The target was an HTH LysR-type domain-containing protein from a Clostridiales bacterium, and the sequence used may be a single domain of it. The binder was a nanobody of 120 residues, numbered here sequentially along its chain rather than by an antibody scheme.

Target sequence: MYTKVRVTLRNDDCEHEGHGFGRGIELLLAGVERHGSLNRAAKEMGMAYSKAWRIIKQAEEEFHIELLSRDGPHGSTLTEEGRVLFGRYVEMLHAAEQGALAVFDKYYKDIR

Starting nanobody: QVQLVESGGGLVQAGGSLRLSCAASGSISSLHRMGWYRQAPGKQREVVATSVLNLFTKYADSVKGRFTISRDNDKNTVDLQMNNLKPEDTADYYCRAEEVRTTDTSYIYWGQGTQVTVSS

Predicted structure:
């Protein structure tokens, strides 16, 4: 038995439409870091490129930043702002997981 | 299924060093988040160090500057170099890894733990 947590960052002044920064964007940005390409990151996730593009652009609009820079015909890289937001997201995720582990260990001490 | 095996724990005097290693084995598709946790008797399990590729590395404040996490992708290992050890570092140390298979499917693995005891 184990516990798993999801976290989503939202911008307060995004009234209605974004999905924020969550699991999908986390994995897409990690894939871009591995491959230098949003298309390859999307393929790795079993996601259409057009969907991956839309997810990235919606988050960029919600947070008023660029997450990816175009690298000419060779693909994409994370921007410095993208790396910072990714790091904050992961830090938030770890904090939430620590809270969940405290309660999990209270009731389910034997993780084996 | 992925299996995590820790090694490198033991008894060491304060001020000493140990290197913990975690080897991931089995059918491996994509290891995403990897890290080290610890639990001392009577305390919560706490994060010690975590890493995601070259994008993120974070240490607990209590170990910052003394501990270093590193990954070897060729060997599917994650190591924790622990320097200037203190008695308060005494704990069971656990490796944790997240395997991502799809956007909606990931698995969390915990190792069995390795005991570190730091004597004064």
């Amino acid at each position: 038995m184990y516990t798993k947590v999801r976290v989503t960052l939202r911008n307060d002044d995004c009234e209605h439409e974004g999905h924020g920064f969550g699991r999908g964007i986390e994995l897409l940005l990690a894939g871009v870091e591995r491959h230098g390409s949003l298309n390859r990151a999307a393929k790795e996730m079993g996601m259409a490129y057009s969907k991956a593009w839309r997810i990235i652009k919606q988050a960029e609009e919600e947070f008023h930043i660029e997450l990816l820079s175009r690298d000419g015909p060779h693909g994409s890289t994370l921007t410095e702002e993208g790396r910072v937001l990714f790091g904050r997201y992961v830090e938030m995720l770890h904090a939430a997981e620590q809270g969940a582990l405290a309660v999990f260990d209270k009731y389910y001490k034997d993780i084996r | 299924q992925v299996q995590l095996v820790e090694s490198g724990g033991g008894l060491v005097q304060a001020g000493g060093s140990l290197r913990l290693s975690c080897a991931a084995s089995g059918s491996i598709s994509s290891l995403h988040r990897m890290g080290w946790y610890r639990q001392a008797p009577g305390k919560q399990r706490e994060v010690v160090a975590t890493s995601v590729l070259n994008l993120f590395t974070k240490y607990a404040d209590s170990v910052k500057g003394r501990f270093t996490i590193s990954r070897d992708n060729d060997k599917n290992t994650v190591d924790l170099q622990m320097n200037n050890l203190k008695p308060e570092d005494t704990a069971d140390y656990y490796c944790r890894a997240e395997e991502v298979r799809t956007t909606d499917t990931s698995y969390i693995y915990w190792g069995q733990g390795t005991q570190v005891t730091v004597s004064s």

The site was largely helical. It included the target's R23 to R34, the region around M45, a long stretch from R83 to D105, and loop residues near the N-terminus. All structures and outcomes described here were computed, with mutations judged from models of the complex rather than by measurement.

Trial 1 changed S to E at position 106, in the nanobody's CDR3. The serine had hydrogen-bonded to the target's R23 and, through a backbone contact, to K4. Predicted binding was essentially unchanged, so the starting design remained the parent sequence, the best so far and the basis for the next mutation. The glutamate formed salt bridges with K4, R6 and R23, but these may only have offset the lost hydrogen bonds and the cost of taking a charge out of water.

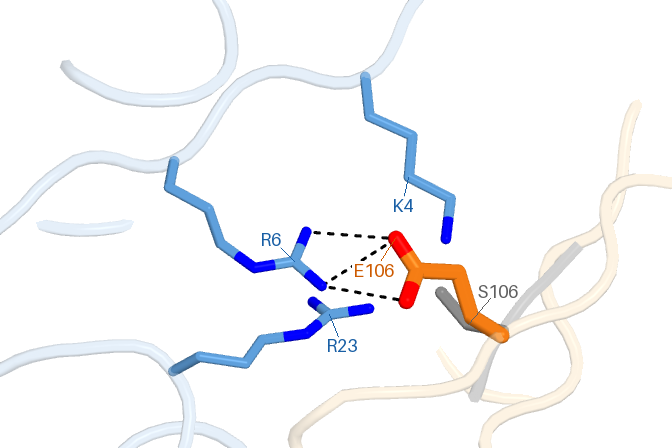
S to E at position 106, with the old side chain in gray, the new one in orange and the target's K4, R6 and R23 in blue. Only one of the repeated predictions is pictured each time, with dashes for its possible hydrogen bonds; only those that persist from model to model count as bonds in the text.

Trial 2 changed H to V at position 32, in CDR1, where histidine had hydrogen-bonded to the target's E26 and rested against E26 and L27. The calculation disfavored the mutation, and it was dropped. Valine reached only L27. Its side chain cannot donate a hydrogen bond, so leaving E26 without that partner was the likely cost.

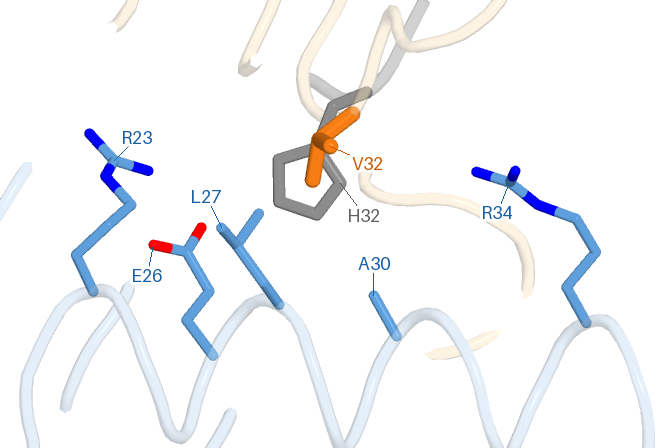
H to V at position 32, near the target's E26 and L27.

Trial 3 combined L to T at position 55, in CDR2, with T to M at position 103, in CDR3. The leucine had lain against the target's E33, L78, R83 and F86, and the threonine against M45. The pair was predicted to strengthen binding and entered the parent sequence. The new T55 hydrogen-bonded to E33, while the longer M103 reached G24, M45 and M47. The nanobody's F56 now occupied the patch that leucine had vacated. Any of these changes could have helped, and neither mutation was tested alone.

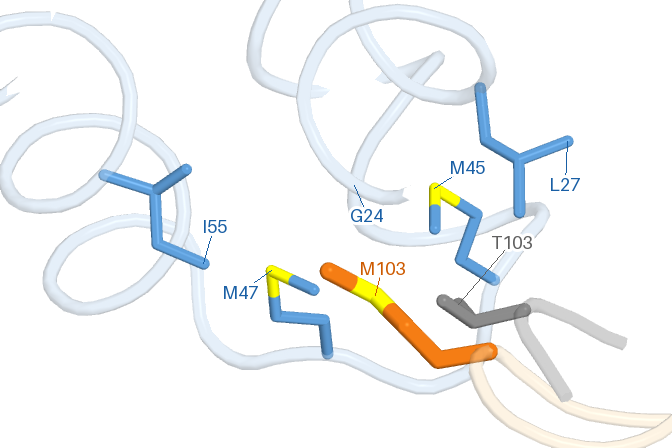
T to M at position 103, with the target's G24, L27, M45 and M47.

Trial 4 changed K to R at position 58, in CDR2. The lysine had formed a salt bridge with the target's E91 and leaned on H94. The calculation was indifferent, and lysine stayed. Arginine kept both contacts, touched G87 and V90, and hydrogen-bonded to the G87 backbone. Meanwhile the nanobody's R33 traded partners, which may have canceled any local gain.

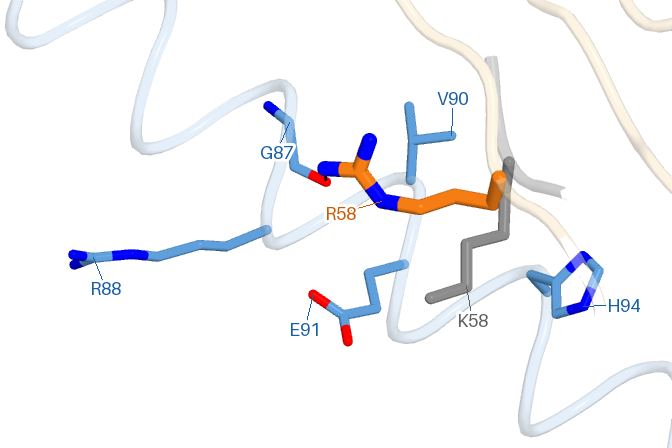
K to R at position 58, beside the target's G87, V90, E91 and H94.

Trial 5 changed V to A at position 52, a CDR2 residue that had sat against the target's F86 and V90. This was predicted to weaken binding and was not kept. Alanine still met F86 but fell short of V90, probably leaving a hydrophobic space underfilled.

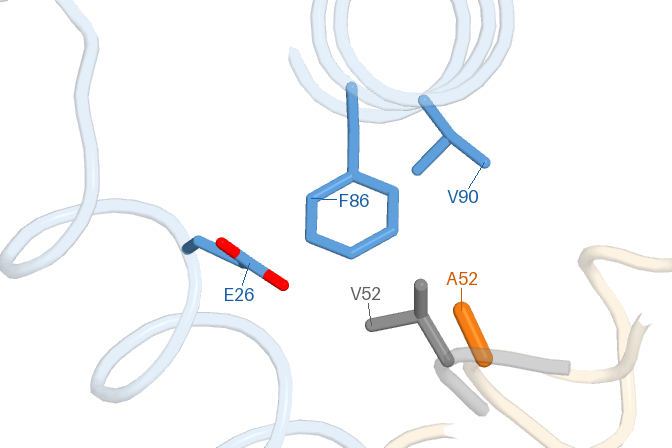
V to A at position 52, facing the target's F86 and V90.

Trial 6 made F to H at position 56, in CDR2, and I to L at position 108, in CDR3. The phenylalanine had nestled among the target's E33, L78, R83, F86 and G87, and the isoleucine had touched Y2 and K4. The pair was disfavored by the calculation and discarded. L108 kept the same neighbors, whereas H56 retained only F86. The smaller, more polar ring was therefore the likelier cause, although the trial did not isolate it.

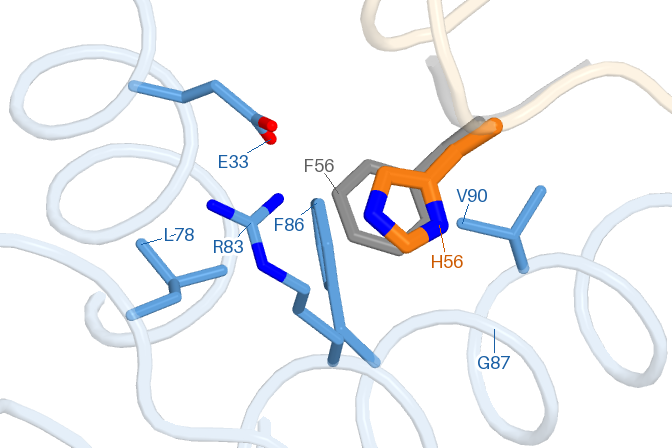
F to H at position 56, among the target's E33, L78, R83, F86 and G87.

Trial 7 made V to R at position 52, F to Y at position 56 and R to K at position 96. The valine had contacted the target's F86 and V90, the phenylalanine had filled the patch around L78 and F86, and the CDR3 arginine had paired with E97. The set was predicted to weaken binding greatly and was rejected. The model could not place the nanobody reliably, so no new contacts could be read. A long, charged arginine on a hydrophobic spot was a plausible problem, but the other mutations could have contributed.

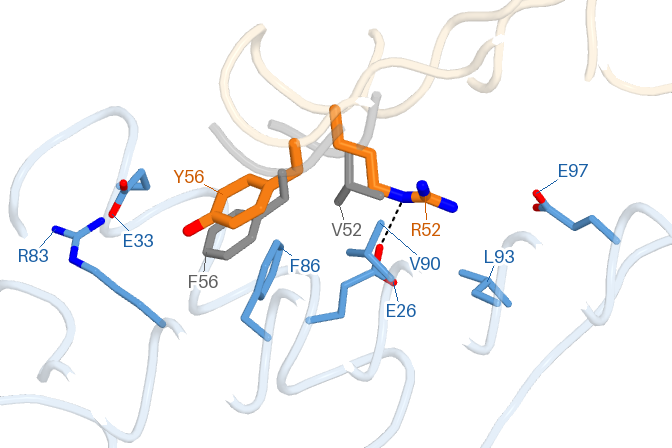
F to Y at position 56 and V to R at position 52, with the target's E33, R83, F86 and V90.

Trial 8 made F to K at position 56, S to W at position 106 and I to M at position 108. The old residues had touched, respectively, the target's L78 and F86 patch, K4 and R23, and Y2 and K4. The calculation strongly disfavored this combination, and the parent sequence stood. K56 held only F86. W106 lay against K4 and R6 but lost the hydrogen bond to R23, and M108 let go of K4. Phenylalanine's lost packing again looked costly, though the blame could not be divided.

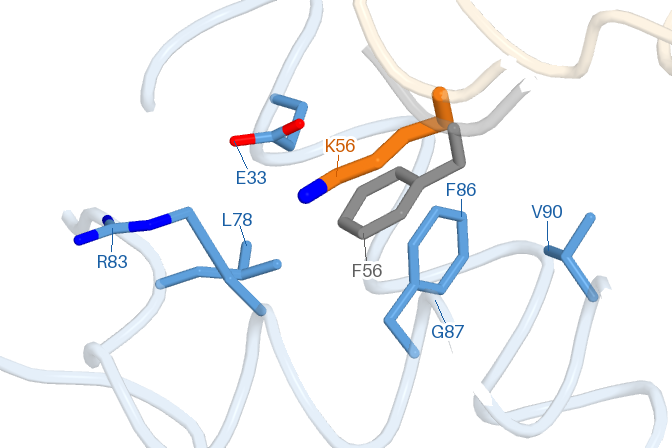
F to K at position 56, with the target's L78, R83, F86 and G87.

Trial 9 changed L to G at position 53, in CDR2, where leucine had pressed against the target's A30 and E33. The mutation was favored by the calculation and carried forward. Glycine hardly grazed those residues, but its neighbor in the nanobody, N54, gained packing and a backbone hydrogen bond with E33. Removing the side chain, or allowing the backbone more freedom, probably let the loop settle against the helix.

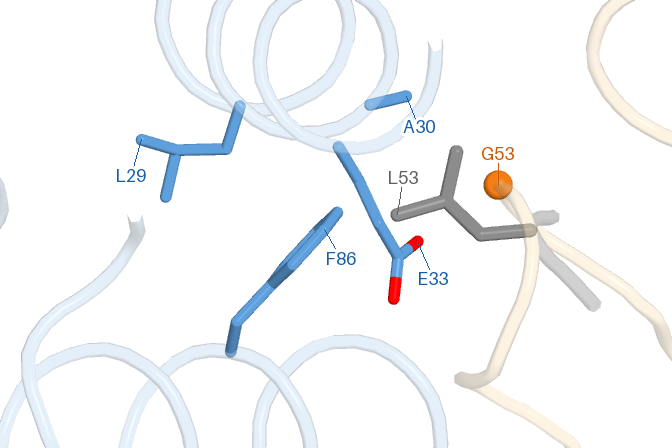
L to G at position 53, opposite the target's A30 and E33.

Trial 10 changed R to N at position 96, where arginine had formed a salt bridge with the target's E97. The prediction was for weaker binding, so arginine stayed. The short, neutral asparagine found no stable partner, and the nanobody's R33 also lost its links to V5 and E26. The arginine may thus have supported nearby polar contacts as well as making its own.

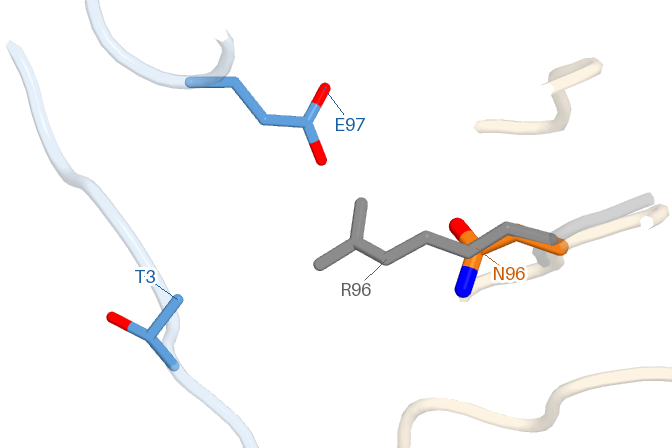
R to N at position 96, near the target's T3 and E97.

Trial 11 made three CDR2 mutations: V to I at position 52, K to V at position 58 and Y to A at position 59. The valine had touched the target's F86 and V90. The lysine had lain along V90, E91 and H94, with a salt bridge to E91, and the tyrosine had only brushed H94. Together they were predicted to strengthen binding, and all joined the parent sequence. I52 and V58 kept the same packing partners, the salt bridge disappeared, and A59 remained marginal. The contacts did not clearly explain the gain, though a snugger hydrophobic fit around V90 was one possibility.

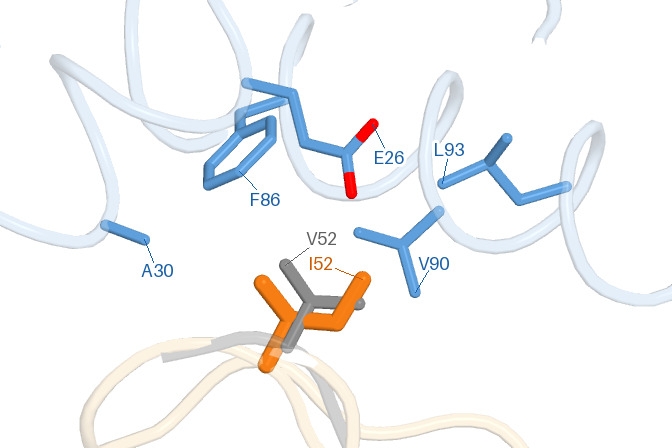
V to I at position 52, with the target's F86, V90 and L93.

Trial 12 paired V to Y at position 58 with S to A at position 106. The valine had covered the target's V90, E91 and H94, and the serine had hydrogen-bonded to K4. The calculation disfavored the pair, and neither was retained. Tyrosine contacted only H94, and alanine lost the bonds to K4. Either a poorly seated ring or the loosened hold on the target's N-terminal loop could have been responsible.

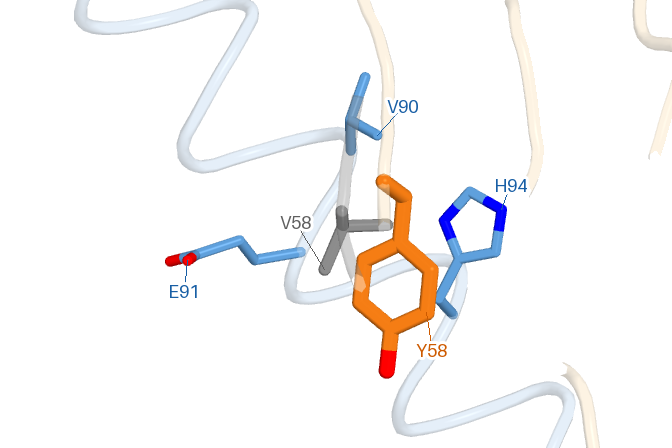
V to Y at position 58, beside the target's V90, E91 and H94.

Trial 13 made G to E at position 53, E to Y at position 98 and V to M at position 100. The glycine had skimmed the target's A30, E33 and R34, while in CDR3 the glutamate had paired with R23 and the valine had touched L27. Binding was predicted to weaken, and the set was dropped. E53 gained a salt bridge with R34, and M100 reached R23 as well as L27, but Y98 exchanged the R23 salt bridge for packing on K4. That loss, or the return of bulk at position 53, may have outweighed the additions.

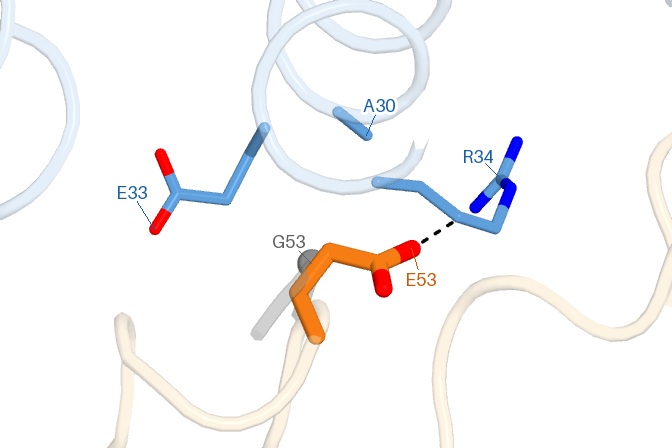
G to E at position 53, with the target's A30, E33 and R34.

Trial 14 made N to Q at position 54 and V to I at position 58. The asparagine had hydrogen-bonded to the target's E33 and contacted R34, and the valine had rested on V90, E91 and H94. Predicted binding held about level, leaving the parent sequence in place. Glutamine kept a backbone hydrogen bond with E33, though it lost R34, and isoleucine kept valine's partners. These conservative swaps apparently preserved what mattered most.

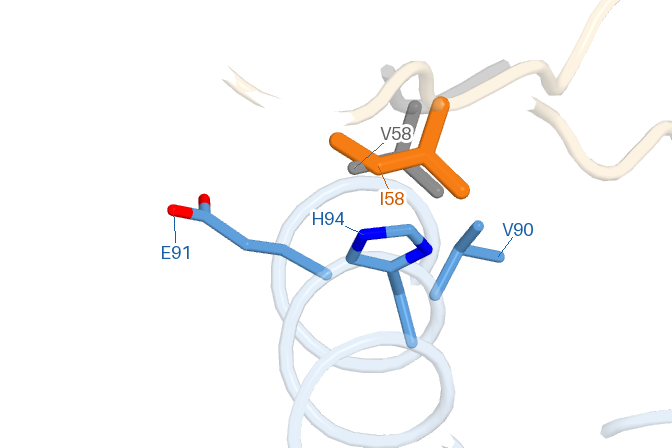
V to I at position 58, against the target's V90, E91 and H94.

Trial 15 made S to H at position 30 and H to R at position 32, both in CDR1, along with E to Q at position 98. The serine had hydrogen-bonded to the target's R34 and E44, the histidine had engaged E26 and L27, and the glutamate had paired with R23. The set was strongly disfavored by the calculation and abandoned. No trustworthy arrangement of the complex emerged, so the cause remained uncertain. Adding a positive charge and removing a negative one near R23 might have upset the local charge balance.

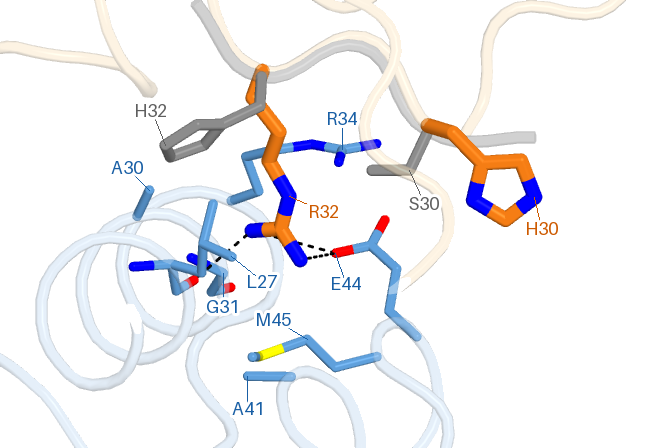
H to R at position 32 and S to H at position 30, with the target's L27, R34, E44 and M45.

Trial 16 made T to D at position 55 and V to I at position 100. The threonine had formed side-chain and backbone hydrogen bonds with the target's E33, and the valine had touched L27. The calculation showed no real preference, and neither mutation was adopted. I100 still met L27. D55 kept the backbone bond while bringing a negative charge close to E33, which suggested that the side chain at position 55 mattered relatively little.

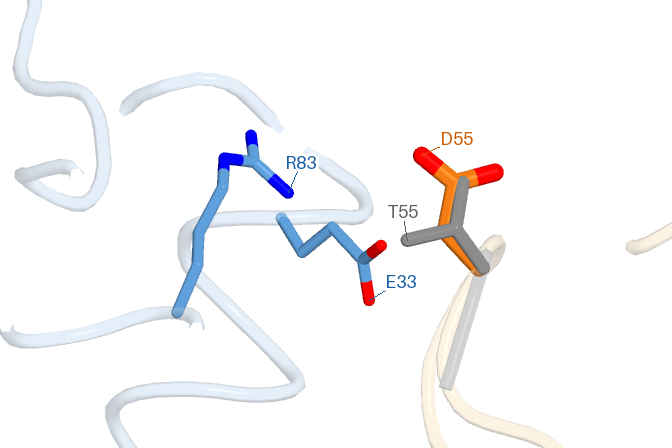
T to D at position 55, near the target's E33 and R83.

Trial 17 made S to W at position 30 and T to Y at position 55. The serine had hydrogen-bonded to the target's R34 and E44, and the threonine to E33. Binding was predicted to stay much the same, so the parent sequence was retained. W30 spread over R34, E44 and M45, and Y55 lay against E33, while the nanobody's N54 lost its hold there. Broader packing seemed to compensate for the missing hydrogen bonds without surpassing them.

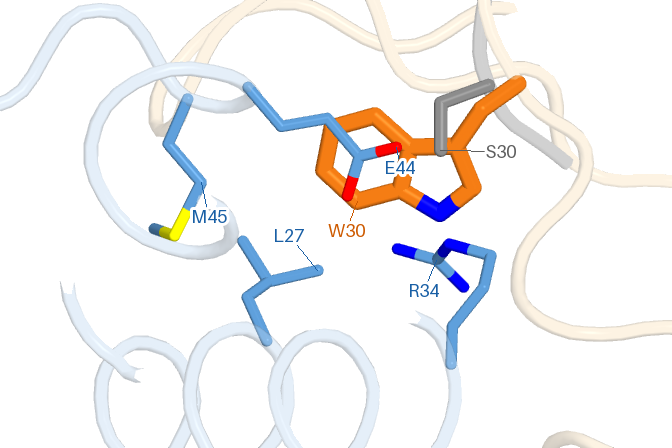
S to W at position 30, with the target's R34, E44 and M45.

The best design overall was the one reached in trial 11. It carried V to I at position 52, L to G at position 53, L to T at position 55, K to V at position 58, Y to A at position 59 and T to M at position 103. The calculation favored it over the start by a large margin and modeled its interface with confidence.

Final nanobody: QVQLVESGGGLVQAGGSLRLSCAASGSISSLHRMGWYRQAPGKQREVVATSIGNTFTVAADSVKGRFTISRDNDKNTVDLQMNNLKPEDTADYYCRAEEVRTMDTSYIYWGQGTQVTVSS

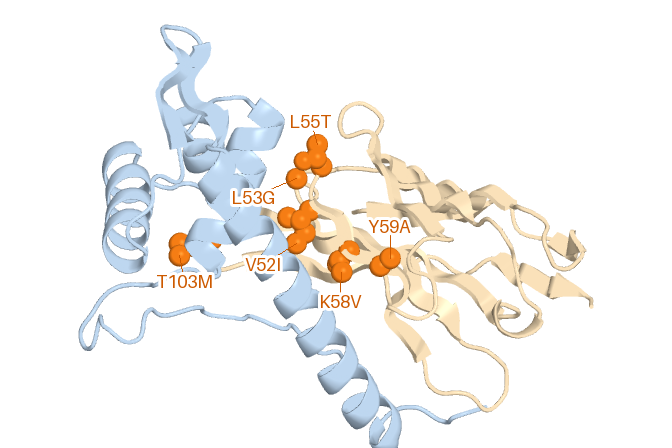
The whole final complex, with the target in pale blue, the nanobody in pale orange and the side chains that differ from the start as orange spheres.

For this target, the predictions favored a hydrophobic CDR2 core: phenylalanine at position 56 against the target's L78 and F86, a branched aliphatic residue at 52 against F86 and V90, and valine or isoleucine at 58. Glycine was preferred at 53, apparently letting the loop hydrogen-bond to E33. Around this core, the favored design kept H32 as a hydrogen-bond donor to the target's E26, R96 paired with E97, and E98 paired with R23. Its M103 lay against the target's G24, L27 and M47, and its framework residues Y37, R45 and V47, never varied, met the helix from H94 to D105. Nanobody positions 30, 54, 55 and 100 accepted some substitutions without predicted gain, as did 106 with glutamate.

The clearest things to avoid, according to the predictions, were shrinking position 52, removing the hydrogen-bond donor at 32 and removing the long, positive side chain at 96. Every design that replaced F56 or E98, or put a charge at 52, was also disfavored, though always alongside other mutations. Extra salt bridges alone did not bring a predicted improvement, whereas the favored designs combined close hydrophobic packing with a CDR2 loop that hydrogen-bonded to the target's E33.